Interviewer: What is the target, and where does the binder sit on it?

Designer: It is an antibiotic biosynthesis monooxygenase from Gammaproteobacteria. The binder, a nanobody, sits across a helical stretch and the neighbouring strands and loops. Every structure and outcome here is a computed prediction, with no assay behind it.

Interviewer: The target sequence is: MYVVANRVPVAAEWHDAFEERFRARAGQVDLQPGFVRMEILRPDSEDGVYIVLTHWQDKAAFENWVGSDDFKIAHQNPLPKEAFTGPGKLERHTAIIVSEKS

The starting nanobody is: ELQLVESGGGLVQAGGSLTVSCAASGFTLSKYFVGWSRQAPGKERELVAMIFNPMFIDYADTVEGRFTISRDNAKNTLYLQMNSLKPEDTAMYYCVADPLGRSGGRPNFFDYWGQGTQVTVSG

Modelled complex:
């Protein structure tokens, strides 16, 4: 499983608007070939960052999403620059050990 | 005519900093993946940074934490701030763009390249 964490520093007054964009959006990334799941992680600390966490069957599935017209449509209208306190940071991992509640 | 023009390269000592810039004409940088690719003599080209928007930015492992990509949409200009420079960062630095959407956001498949600006790190 290929795991992508996009770390997004959102200004405090924009937290609700940022979360609402994901609650209102259905069916774009969720329908991509090889998509497994998405989680939007809210920081516990006052100065923490959001993480948009996505899980993919493999690296190619993520890369096909990034290269798709659906990706461009999903990212054409970002929140204003004032909503962010800095740039995003993308981290990529392969899940090599998975343990789940039986 | 679509053009990418790099500037700001030069000689810098190891541990130093340098900012390179890329002025674009003939298309709007903010609508497409744009980035910086580098090539040292005798080496394969390496995509060091790319940006689709400020919230979707990716860096090569070799530059993570040291380089920062940004753009000024009003000037249609892309920047690469390079800190903690090492001799292995010595390369020709190219501004790259995917205005036709054919790269799919994949590294090394960008359609347009500038002529490059040389960065040389001594020490």
């Amino acid at each position: 499983m290929y795991v992508v964490a996009n770390r997004v520093p959102v200004a405090a007054e924009w937290h609700d608007a940022f979360e609402e964009r994901f609650r209102a959006r259905a069916g774009q990334v969720d329908l991509q070939p090889g998509f497994v799941r998405m989680e939007i992680l809210r920081p516990d600390s006052e100065d923490g960052v959001y993480i948009v966490l996505t899980h993919w069957q493999d690296k190619a599935a993520f890369e096909n999403w990034v290269g798709s017209d659906d990706f461009k449509i999903a990212h054409q209208n970002p929140l204003p620059k004032e909503a962010f306190t800095g740039p995003g940071k993308l981290e990529r991992h392969t899940a090599i050990i998975v343990s789940e509640k039986s | 005519e679509l053009q990418l023009v790099e500037s700001g390269g030069g000689l810098v000592q190891a541990g130093g900093s340098l900012t390179v810039s890329c002025a674009a004409s003939g298309f709007t940088l903010s609508k497409y993946f744009v980035g910086w690719s580098r090539q040292a003599p005798g080496k394969e080209r390496e995509l060091v940074a790319m940006i689709f928007n400020p919230m979707f930015i990716d860096y090569a492992d070799t530059v993570e934490g040291r380089f920062t990509i940004s753009r000024d949409n009003a000037k249609n200009t892309l920047y690469l701030q390079m800190n903690s420079l090492k001799p292995e960062d010595t390369a020709m630095y190219y501004c790259v763009a995917d205005p036709l959407g054919r790269s799919g956001g994949r590294p090394n498949f960008f359609d347009y390249w500038g002529q490059g600006t040389q960065v040389t790190v001594s020490g």

With each chain numbered sequentially rather than by an antibody scheme, what touches what?

Designer: Mostly the nanobody's CDR2 meets the target. Its F52 and F56, with F33 of CDR1, surround target F71, while D58 forms a salt bridge with target R92. This is our first parent, and only a better predicted binder replaces a parent.

Interviewer: What does P99->L do in the nanobody's CDR3?

Designer: It is predicted to be harmless, with no gain. Neither residue makes lasting contact with the target.

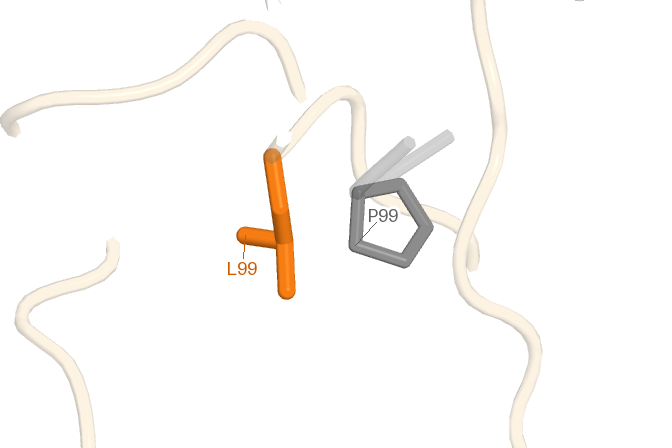
P99->L has no target residue near enough to draw; close-ups show old side chains in gray, new ones in orange and target residues in blue. Only one of the repeated predictions is pictured each time, with dashes for its possible hydrogen bonds; some don't hold up in repeat predictions, and the text doesn't count them.

Interviewer: And P54->W + G101->T + G104->Q?

Designer: Computed binding goes down. In the parent, P54 shares a backbone hydrogen bond with target G88, and both CDR3 glycines graze the helical stretch. The mutant cannot be placed reliably, and no single mutation can be blamed.

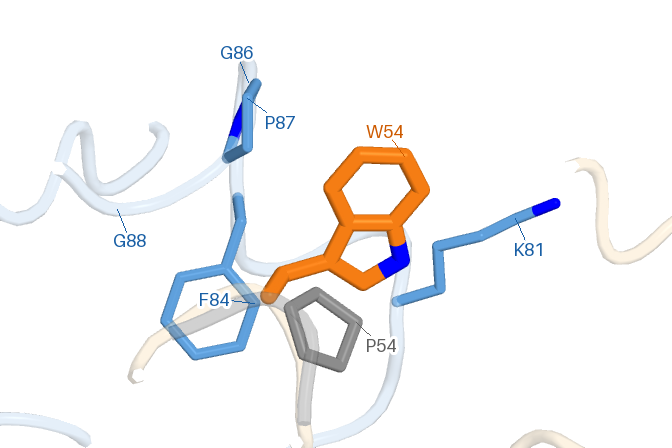
P54->W beside target F84, P87 and G88.

Interviewer: What about N53->Y in CDR2?

Designer: It is expected to hurt badly. N53 hydrogen-bonds to the backbone of target H75. Tyrosine may be too bulky there, though there is no dependable pose to confirm it.

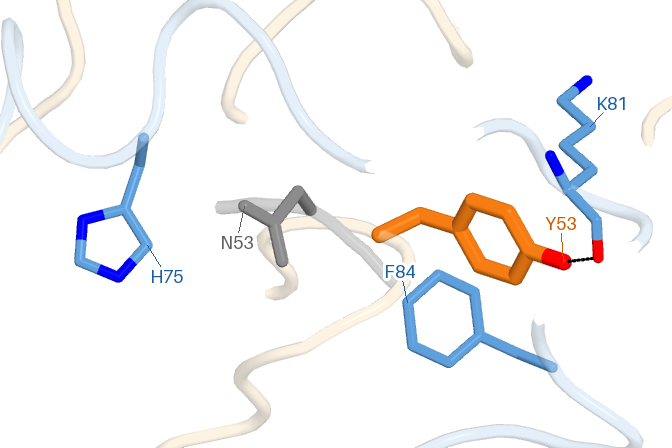
N53->Y with target H75, K81 and F84.

Interviewer: How does P107->Y fare?

Designer: Computed binding is about level, so the parent stays. Proline has no steady contact, whereas this CDR3 tyrosine lies against target E63 and hydrogen-bonds to R92. New contacts need not bring a gain.

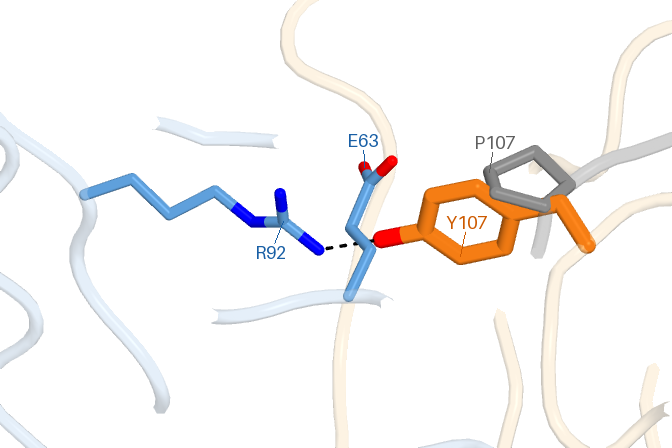
P107->Y with target E63 and R92.

Interviewer: And P54->I + M55->A + P107->Y?

Designer: This design is a better predicted binder and becomes the parent. I54 keeps the backbone bond to target G88 and adds hydrophobic packing along the loop at F84, G86 and P87. A55 retains target N6 and F84 but gives up methionine's contacts with V8 and P87. Y107 meets target E63, V66 and R92. Since it is neutral alone, the CDR2 pair probably contributes.

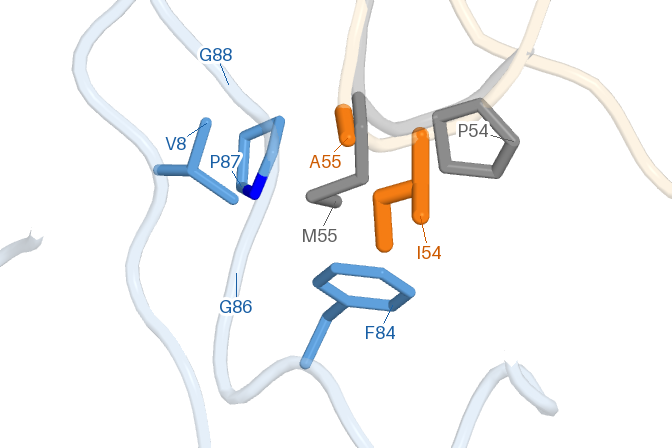
P54->I + M55->A near target V8, F84 and P87.

Interviewer: What happens with F52->H?

Designer: Computed binding drops sharply. F52 rests against target H75 in this parent, and the mutant has no trustworthy pose. A smaller, more polar ring probably suits this largely hydrophobic patch poorly.

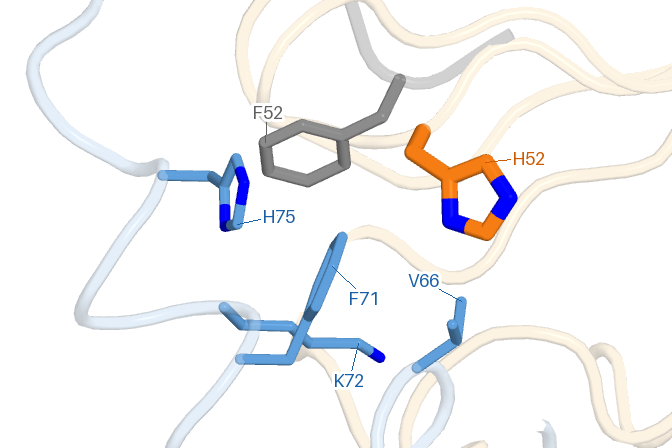
F52->H, laid onto the parent's pose, with target V66, F71 and H75.

Interviewer: And G101->W?

Designer: It is predicted to be harmless, but no better, and is left out. Glycine only brushes target D69 and K72, while tryptophan covers G67, S68 and K72. The binder's F33 loses target V66, which may offset that.

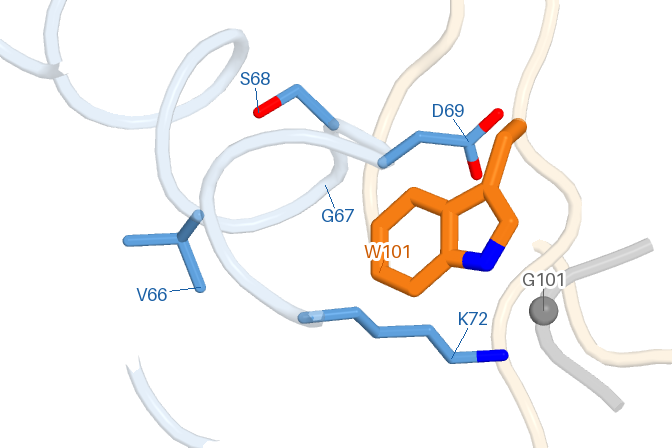
G101->W near target G67, S68 and K72, with the parent laid onto the new pose.

Interviewer: What does L100->M do?

Designer: It is expected to enhance affinity, and is carried forward. Leucine has no stable partner, but flexible methionine reaches from CDR3 to target Q76. The binder's N53 also regains its bond to target H75, and F33 and F52 shift contacts, so the benefit may be partly indirect.

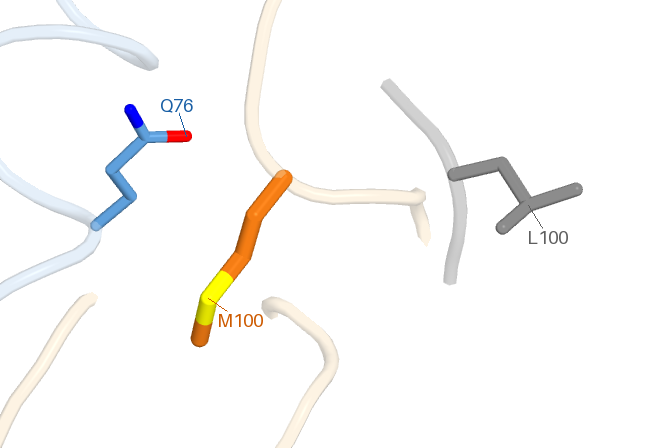
L100->M near target Q76, with the previous parent laid onto the new pose.

Interviewer: How about A55->V?

Designer: That is a poorer predicted binder. Valine keeps the backbone bond to target N6 and the contact with F84, and adds V8. However, the binder's aromatic contacts rearrange and N53 leaves target P78. Perhaps the branched side chain nudges CDR2 out of position.

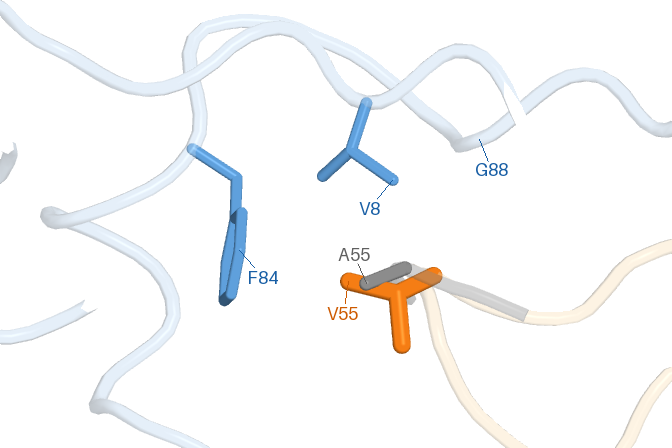
A55->V with target V8, F84 and G88.

Interviewer: And D58->E + S103->P + G104->A?

Designer: Together they are predicted to be harmful. E58 preserves the salt bridge to target R92 and touches L90. In CDR3, S103 and G104 both give up backbone bonds to target D69, and serine's bond to K72 goes too, although A104 touches that lysine. Proline lacks both a backbone NH and a hydroxyl, so I suspect the lost bonds.

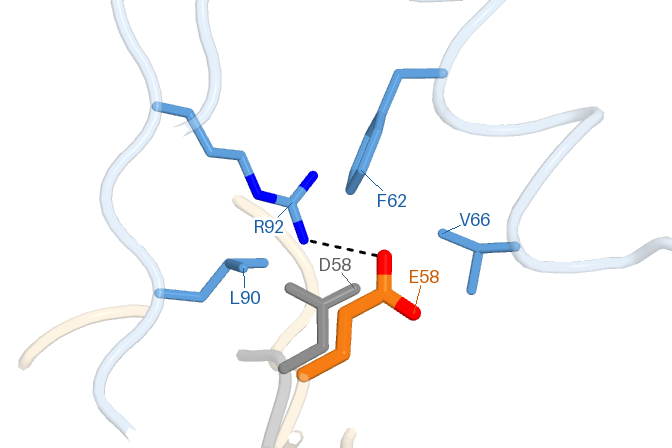
D58->E beside target L90 and R92.

Interviewer: What about I54->N?

Designer: It is expected to reduce affinity greatly. Isoleucine lies against target F84 and G86, a surface that probably offers little to a polar amide of similar size. The mutant's own placement is uncertain.

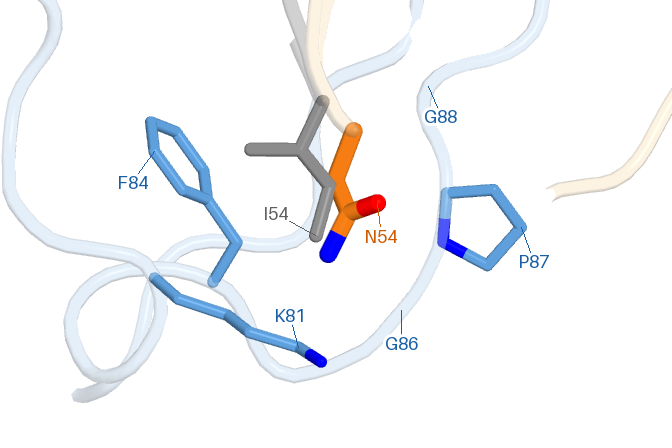
I54->N with target F84, G86 and G88.

Interviewer: And D98->Q in CDR3?

Designer: Computed binding goes up, making this the new parent. Aspartate's salt bridge with target K72 gives way to glutamine packing against it, and the binder's G104 backbone gains a hydrogen bond to the same lysine. A neutral neighbour may free K72 to engage the loop.

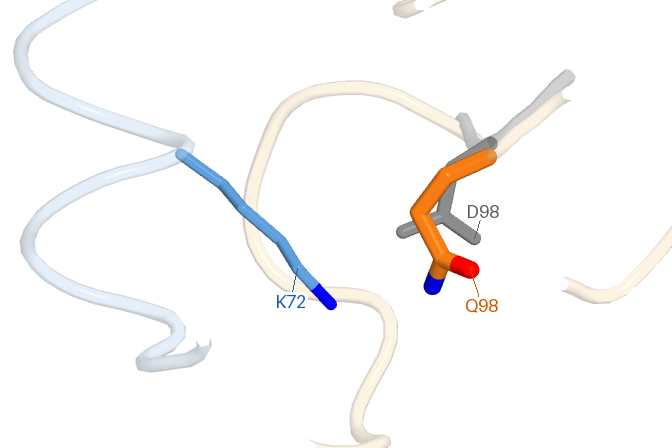
D98->Q beside target K72.

Interviewer: How does N53->S + I54->P + Y107->P fare?

Designer: It is expected to hurt. S53 still touches target P78 but lacks the bond to H75. P54 holds on to target F84 and G88, while P107 abandons E63, V66 and R92. A new salt bridge from binder D61 to target K59 apparently cannot compensate, and the three effects are inseparable here.

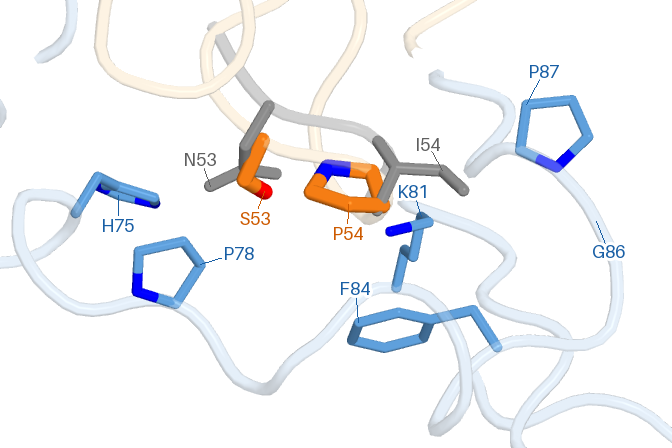
N53->S + I54->P near target H75, P78 and F84.

Interviewer: And A55->Y + F56->I?

Designer: This is a far poorer predicted binder. F56 nestles among target F62, F71, H75 and L90, whereas isoleucine reaches only H75. Y55 keeps target F84 but loses the backbone bond to N6. Crowding at 55, underfilling at 56 or both could be responsible.

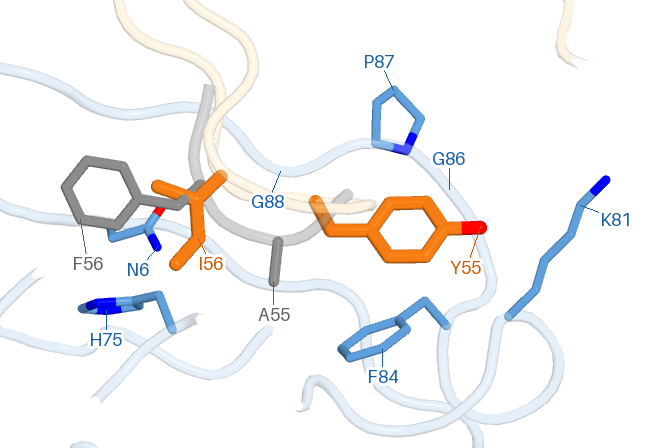
A55->Y + F56->I with target N6, H75 and F84.

Interviewer: What about A55->S + R102->L?

Designer: Computed binding falls. Serine keeps alanine's contacts and adds target V8. Leucine still touches target D69 and I73 but cannot form arginine's salt bridge with D69, and CDR3 loses backbone bonds to target Q76 and K72. That hints at position 102, without clearing serine.

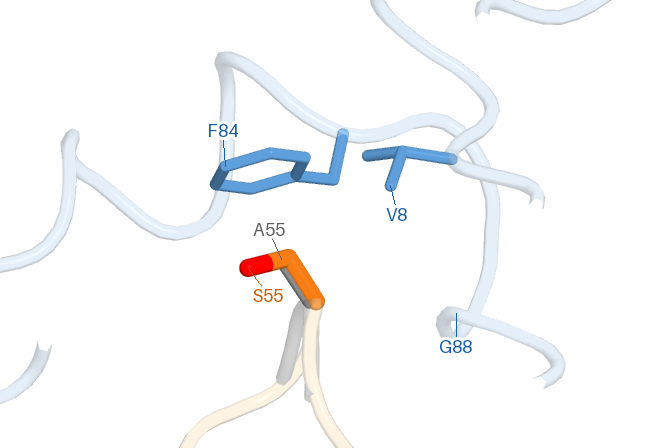
A55->S with target V8, F84 and G88.

Interviewer: And N53->T?

Designer: Predicted binding hardly changes, so the parent stays. Threonine trades the hydrogen bond to target H75 for packing against it and keeps P78, apparently an even exchange.

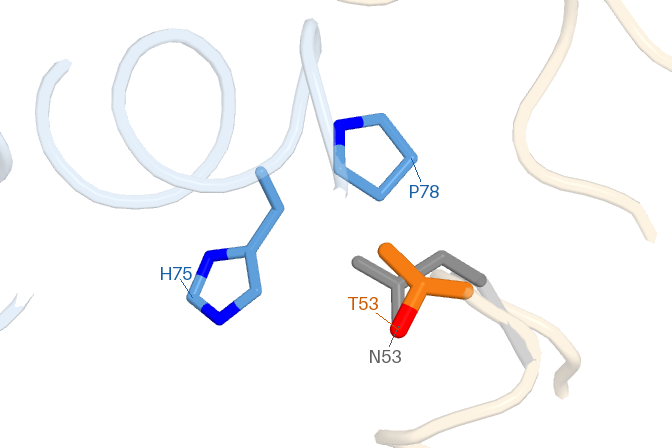
N53->T beside target H75 and P78.

Interviewer: What does F33->S + F52->P + I57->N do?

Designer: It is predicted to be very harmful. F33 leans on target K72 and H75, and F52 on V66 and F71, while I57 makes only glancing contact. Removing both rings plausibly strips away central packing, but no reliable pose shows it.

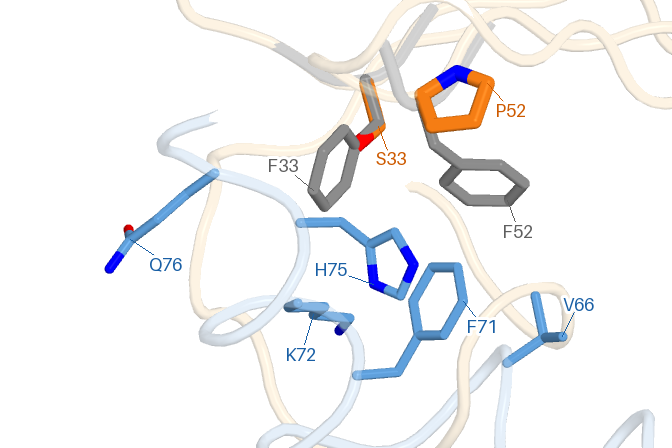
F33->S + F52->P, laid onto the parent's pose, with target V66, F71, K72 and H75.

Interviewer: And I54->P alone?

Designer: Computed binding goes down steeply. The backbone bond to target G88 survives, but packing against F84 disappears, which suggests that isoleucine's side chain matters. The contacts don't readily explain why the earlier triple containing this mutation suffers less.

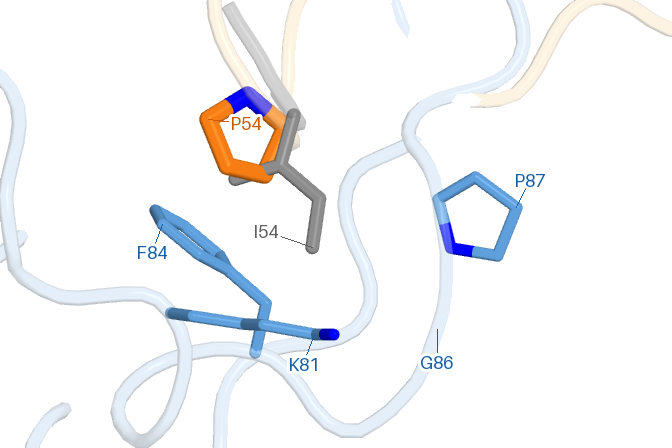
I54->P with target F84, G86 and P87.

Interviewer: How about F52->Y + N53->T?

Designer: The pair is expected to help, and both are kept. Y52 meets target V66 and F71 as phenylalanine does, and T53 again swaps a hydrogen bond for packing. The binder's I54 gains target P87, and G101 moves its backbone bond from target Q76 to K72. Threonine alone is neutral on this parent, so tyrosine seems to make the difference, at least alongside it, though its contacts don't show why.

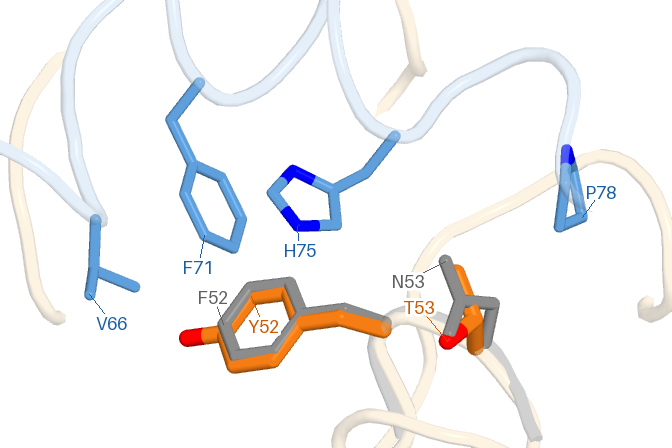
F52->Y + N53->T with target V66, F71, H75 and P78.

Interviewer: Which design is best overall?

Designer: That one, a far better predicted binder than the start, with a confidently modelled interface. It carries F52->Y + N53->T + P54->I + M55->A + D98->Q + L100->M + P107->Y.

Its sequence is: ELQLVESGGGLVQAGGSLTVSCAASGFTLSKYFVGWSRQAPGKERELVAMIYTIAFIDYADTVEGRFTISRDNAKNTLYLQMNSLKPEDTAMYYCVAQPMGRSGGRYNFFDYWGQGTQVTVSG

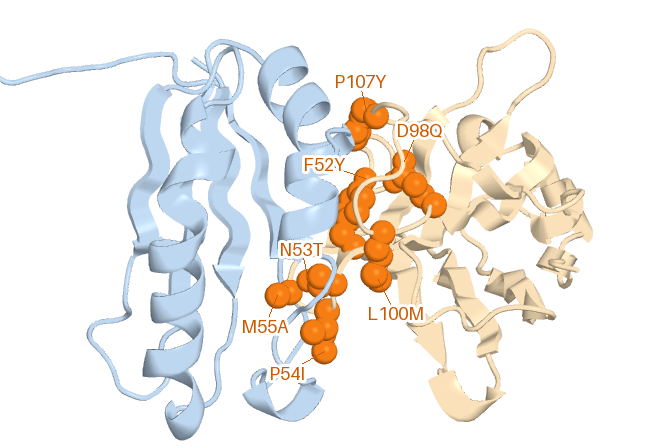
The final complex, with the target pale blue, the binder pale orange and side chains that differ from the start as orange spheres.

Interviewer: So what does this target want from a binder?

Designer: The predictions favor an interface carried by CDR2, with aromatic Y52 and F56 around target F71 and CDR1's F33 nearby. They favor compact threonine or asparagine at 53, isoleucine at 54 and little alanine at 55 against target F84, with D58 and Y107 meeting target R92. In CDR3, they favor neutral glutamine at 98, methionine at 100, and a stretch from R102 to G104 that can bond with target D69 and K72.

They disfavor histidine at 52, tyrosine at 53, proline or asparagine at 54, and valine at 55. Less certainly, because those mutations come in groups, they argue against removing the aromatic rings or CDR3's polar bonds to target D69.